The target is 5-carboxymethyl-2-hydroxymuconate isomerase from Pseudoalteromonas.

Target sequence: MSEMHLLDVLHEAAASTQLFDPTTIKSRAMAFKHFKLGNNKCGFVHVQAHIIEGRTVEQKQYLSDTLLQQLETHLPGHYQLSIHIYDLMPQIYRKN

Starting minibinder sequence: SEMEELRRMLEAAREARKKAKNATPEERKWAESMLRQAEKTYAEIRAEAEEIAREGGGTARRRRILRRMMRVLRQMLRLIMAVLEENA

Predicted complex (target, then binder):
């Protein structure tokens, strides 16, 4: 599975939560050539979602579980998967 | 059972949608859209659970994925109810 396919899966998963205006979602991916895991899994995917602060813990849990569900259904077994949601402070966030 | 709990939560969300009179048009549209998505997710969970049962319990991975689908549905329904109850 290519990075672009995973990116599409995660992009659509974030949109499916209906927590965001879908036109504001920006997604990117990077593959690391060198990595090491402390377990015997064959690879790993870590997702960082940066969202404007103000959502509840329950909304963030829904977001992270939705992303994880979609990753697990689209990846072969034995991948290490993790998601973390980060709040952006609107006072210091700028975009065009 | 967990499936029965989800069915009851879905029914509660349907009823709450009917009774929410203070929701803004945007909140109402959001809740209706989320409820449609929850209905689809429940149907997928039901179908997958039946298939797993037909196959003698399925694999551990398949059962884990199903349990996560159920968690997501529960989260969807809690969020729907939070909006609808706030505006009842």

Every structure and every change in binding described here is a computed prediction, with nothing measured in the lab.

## Round 1: Q75->N

Is the binder expected to bind worse after its Q75->N swap than the baseline, the best design so far?

Prediction: Yes, it binds worse. On the binder's third helix, Q75 packs against target Y62 and D65 and hydrogen-bonds to D65. Asparagine keeps the bond but stops packing on D65, probably because it is a carbon shorter.

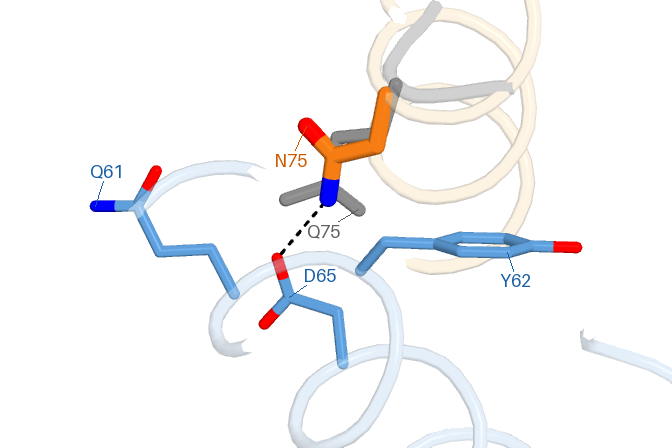
Q75->N, with the old side chain gray, the new one orange, and target Q61, Y62 and D65 blue. Each close-up shows one of several predicted models, with close polar atoms joined by dashes; the text goes by what most predictions agree on, which may be fewer bonds.

## Round 2: M34->E

Is M34->E a predicted upgrade over the baseline?

Prediction: No, it's a large downgrade. M34, on the second helix, lies against target Q18 and Y62. With glutamate there, no reliable complex emerges. A charge may be costly to bury against the tyrosine ring.

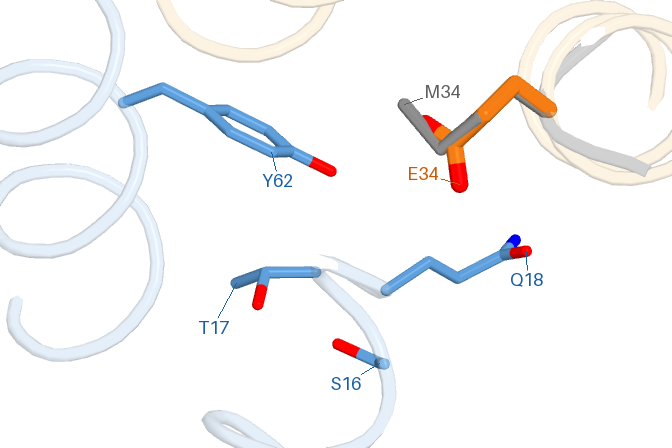
M34->E laid onto the earlier design's pose, near target Q18 and Y62.

## Round 3: M34->S

Would M34->S help or hurt the modelled interaction?

Prediction: Hurt, badly. The binder's placement is again uncertain. Serine is uncharged, but probably too small and polar to replace methionine against target Q18 and Y62.

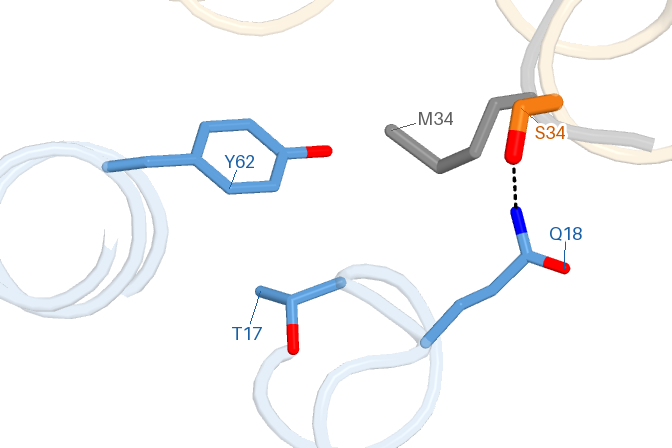
M34->S beside target T17, Q18 and Y62.

## Round 4: M34->H

How would you characterise the impact of M34->H on the computed bound state?

Prediction: It is greatly destabilised, with no dependable pose. Histidine offers bulk, but its rigid, polar ring may fit poorly where methionine bends against target Q18 and Y62.

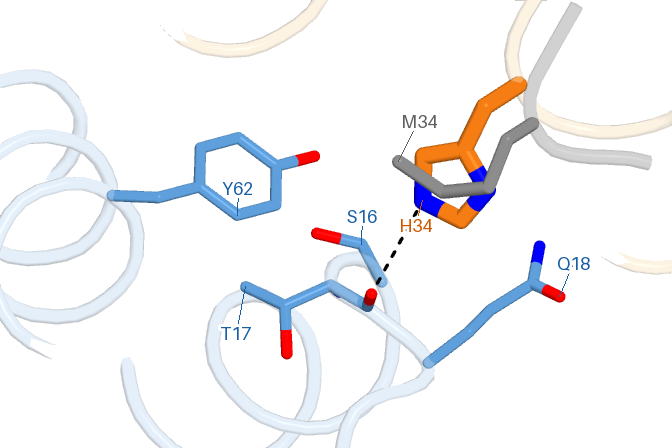
M34->H near target Q18 and Y62.

## Round 5: M34->Q

M34->Q: keep or toss, going by predicted binding?

Prediction: Toss; binding worsens sharply, and the pose is unresolved. Glutamine approximates methionine's length and flexibility, so the four substitutions together suggest that packing on target Q18 and Y62 needs a nonpolar side chain.

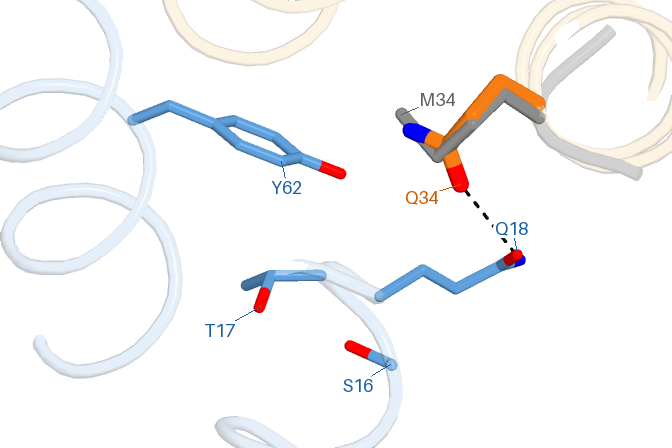
M34->Q with target S16, T17, Q18 and Y62.

## Round 6: W30->N

Identify the impact of W30->N on predicted binding strength.

Prediction: It decreases. W30, on the second helix, hydrogen-bonds to the backbone of target Q18, whereas asparagine only grazes that loop residue, probably for lack of reach. Binder Q37 also loses its bond to Q18, and binder Q75 its packing on target D65.

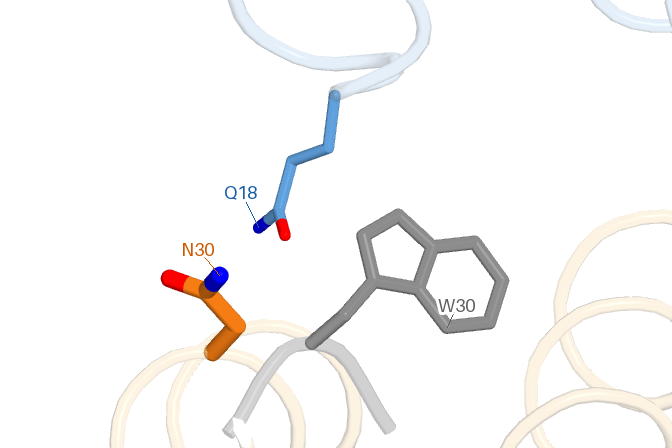
W30->N beside target Q18.

## Round 7: M76->L

Is the binder expected to bind worse than the baseline after M76->L?

Prediction: Yes, it binds worse. Both side chains pack on target Y62 from the third helix. However, binder W30 and Q37 lose their hydrogen bonds to target Q18, with Q37 bonding to Y62 instead. Branched leucine may nudge the neighbouring helix out of place.

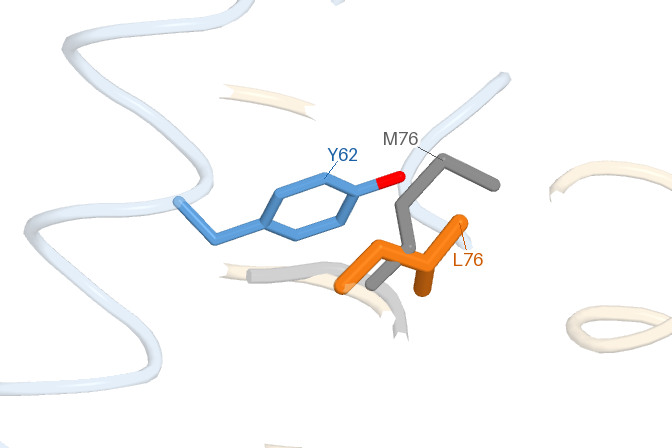
M76->L against target Y62.

## Round 8: R71->N

Is R71->N a predicted upgrade over the baseline?

Prediction: No, it's a sideways move, so R71 stays. This third-helix position trades its salt bridge with target D65 for a hydrogen bond, while binder Q75 gains a bond to the backbone of target Y62. A neutral donor seems sufficient here.

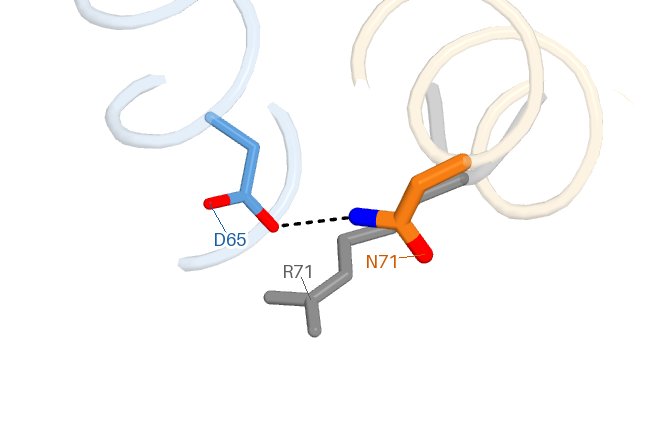
R71->N beside target D65.

## Round 9: R68->V

Would R68->V help or hurt the modelled interaction?

Prediction: Neither, really, and the baseline stands. Valine preserves this third-helix position's packing on target L68 and Q69 but gives up the salt bridge to target E72. Hydrogen bonds to target Q18 go too. New contacts from binder R61, R64 and R71 may compensate.

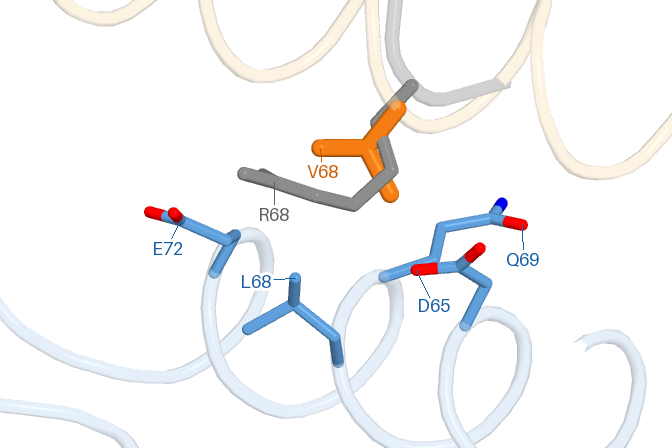
R68->V among target D65, L68, Q69 and E72.

## Round 10: R61->W

How would you characterise the impact of R61->W on the computed bound state?

Prediction: It is essentially unaltered, so R61 remains. Early in the third helix, R61 hydrogen-bonds to the backbone of target E72 and L75 and touches G77. Tryptophan packs on E72 and G77, perhaps making up for those bonds with its broad ring. The salt bridge to target D65 passes from binder R71 to R68.

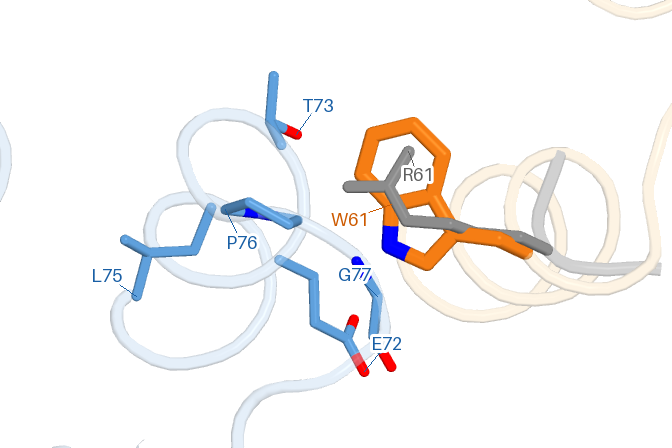
R61->W near target E72, L75 and G77.

## Round 11: L79->I

L79->I: keep or toss, going by predicted binding?

Prediction: Keep; binding improves, and this becomes the baseline. Late in the third helix, isoleucine packs on target Q59 and Y62 as leucine does. Its different branching may reseat the helix: binder R68 gains a hydrogen bond to target Q69 and binder R78 packs on target E58, although binder Q75 stops packing on target D65.

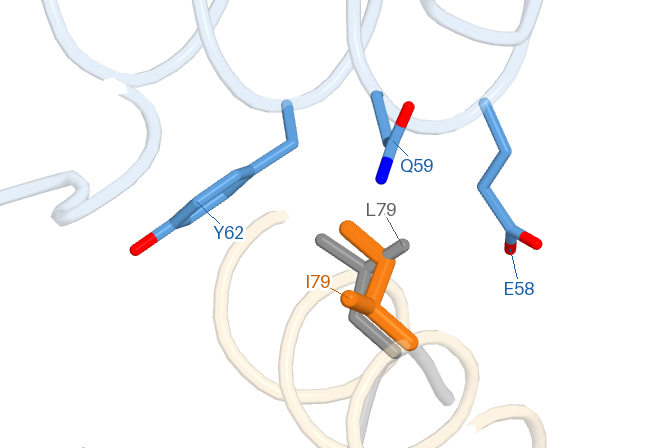
L79->I with target E58, Q59 and Y62.

## Round 12: R61->F

Identify the impact of R61->F on predicted binding strength.

Prediction: It decreases steeply. Phenylalanine touches only target P76, giving up arginine's contacts with E72, L75 and G77. Binder I65 and R68 also lose hydrogen bonds to target Q69. The smaller ring may cover this site less well than tryptophan, though the baseline differs from round 10.

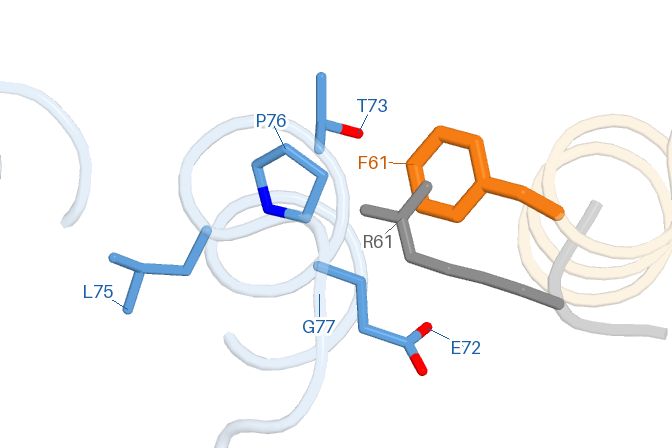
R61->F near target E72, L75, P76 and G77.

## Round 13: R71->Y

Is the binder expected to bind worse than the baseline after R71->Y?

Prediction: Yes, much worse. Tyrosine merely packs on target D65, replacing the salt bridge, and binder I65 and R68 lose their bonds to target Q69. An aromatic ring is probably a poor partner for the carboxylate.

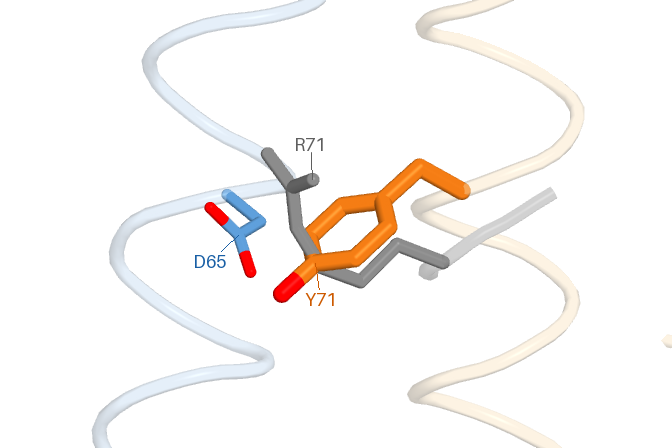
R71->Y beside target D65.

## Round 14: R71->M

Is R71->M a predicted upgrade over the baseline?

Prediction: No, it's a major downgrade. Methionine touches target D65 but cannot pair with its charge, and binder I65 loses contacts with target Q69 and E72. With asparagine tolerated on the earlier baseline, the likely requirement is a polar bond to D65.

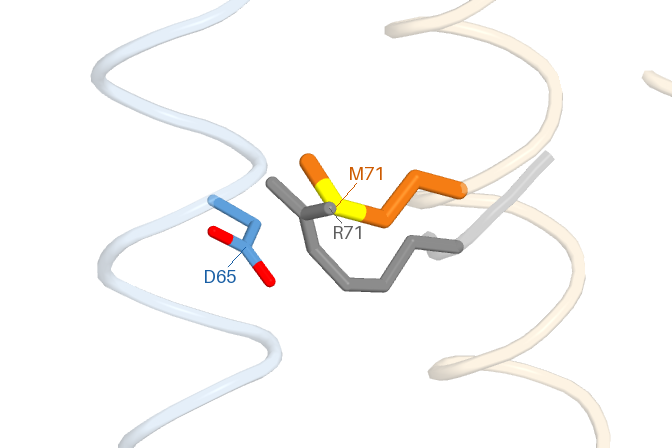
R71->M beside target D65.

## Round 15: R78->P

Would R78->P help or hurt the modelled interaction?

Prediction: Hurt. R78 packs on target E58 and forms a salt bridge with it, while proline makes no lasting contact. Proline also lacks a backbone NH and may distort the third helix, so the cause could be either or both.

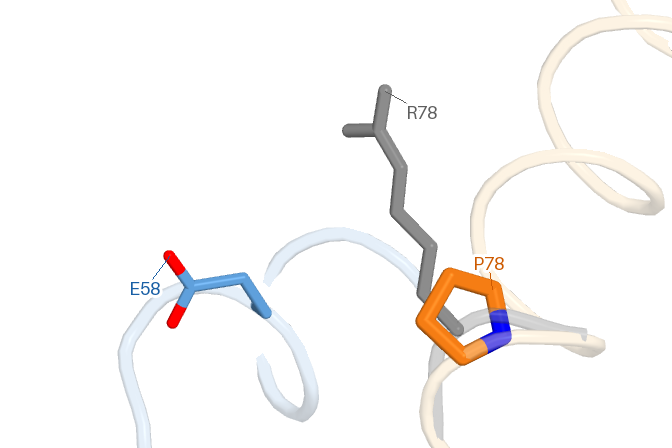
R78->P near target E58.

## Round 16: V72->I

How would you characterise the impact of V72->I on the computed bound state?

Prediction: It is stabilised, and the swap joins L79->I in the baseline. Midway along the third helix, valine packs on target Y62 and D65. Isoleucine keeps both and also reaches target Q69, its extra carbon apparently filling spare room.

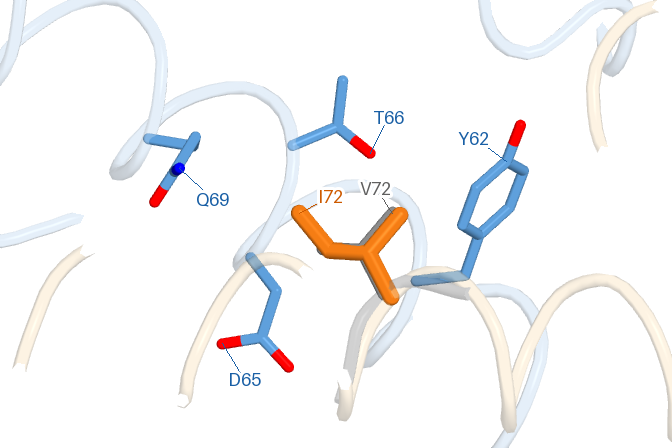
V72->I among target Y62, D65, T66 and Q69.

## Round 17: I72->H

I72->H: keep or toss, going by predicted binding?

Prediction: Toss; binding worsens greatly, and no trustworthy pose remains. A flat, polar ring probably cannot fill the space by target Y62, D65 and Q69 that accepts valine and isoleucine.

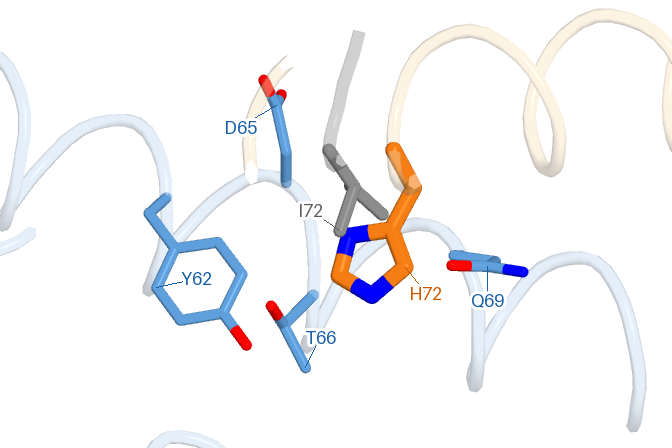
I72->H among target Y62, D65, T66 and Q69.

## Round 18: R68->V

Identify the impact of R68->V on predicted binding strength, now that the baseline carries I72 and I79.

Prediction: It decreases markedly. Here R68 packs on target D65, L68 and Q69, hydrogen-bonds to Q69 and pairs with E72's charge. Valine retains only packing on D65 and Q69, and binder I65 loses contacts with target Q69 and T73. The same swap is neutral in round 9, plausibly because arginine does less in that design.

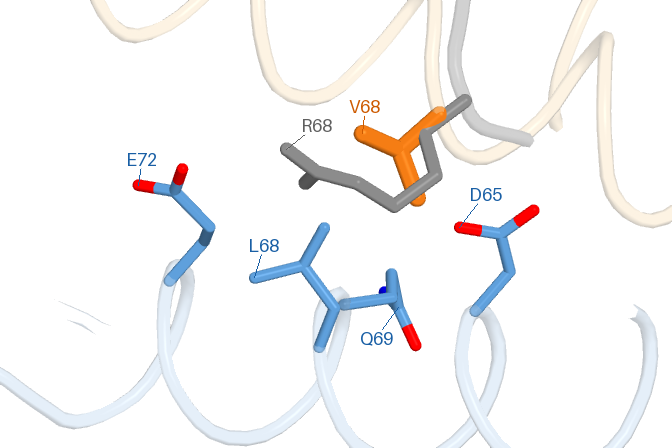
R68->V with target D65, L68, Q69 and E72.

## Round 19: R68->N

Is the binder expected to bind worse than the baseline after R68->N?

Prediction: Yes, far worse. Asparagine only brushes target Q69, replacing none of arginine's bonds, and binder I65 loses its hold on target Q69, E72 and T73. Polarity without arginine's length and charge appears insufficient.

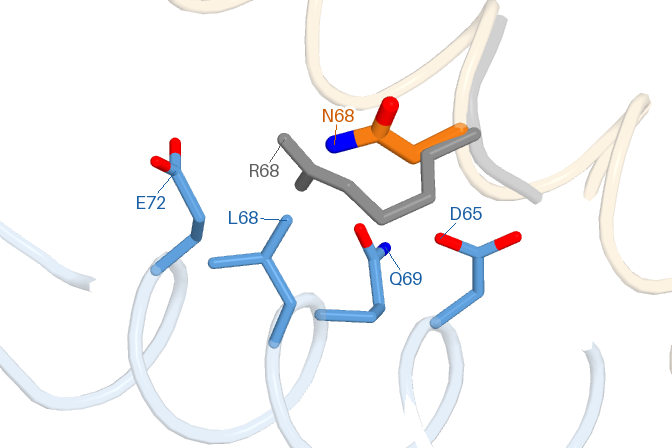
R68->N with target D65, L68, Q69 and E72.

## What the predictions favor

The best design combines L79->I and V72->I. It has a confidently modelled interface and is predicted to bind far better than the start.

Final sequence: SEMEELRRMLEAAREARKKAKNATPEERKWAESMLRQAEKTYAEIRAEAEEIAREGGGTARRRRILRRMMRILRQMLRIIMAVLEENA

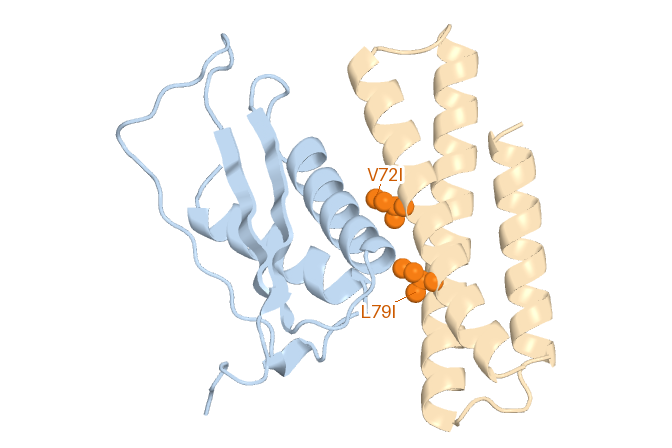
The final complex, with the target pale blue, the binder pale orange and the changed side chains as orange spheres.

The predictions favor nonpolar packing around target Y62: methionine at binder positions 34 and 76, and isoleucine at 72 and 79. Shape matters, since even leucine fares worse at 76 and 79. Alongside this patch, binder W30, S33 and Q37 hydrogen-bond to target Q18, and binder Q75 reaches target D65.

The target's acidic residues favor long, positive partners: binder R68 for E72, R71 for D65 and R78 for E58. Binder R61 bonds to the target's backbone at E72, while binder R64 and I65 also contact that residue, though neither is varied here.

The predictions argue against polar or charged residues at binder position 34, histidine at 72, shorter side chains at 30, 68 and 75, phenylalanine at 61, tyrosine or methionine at 71, and proline at 78. A swap that looks harmless on one baseline needs rechecking on the next.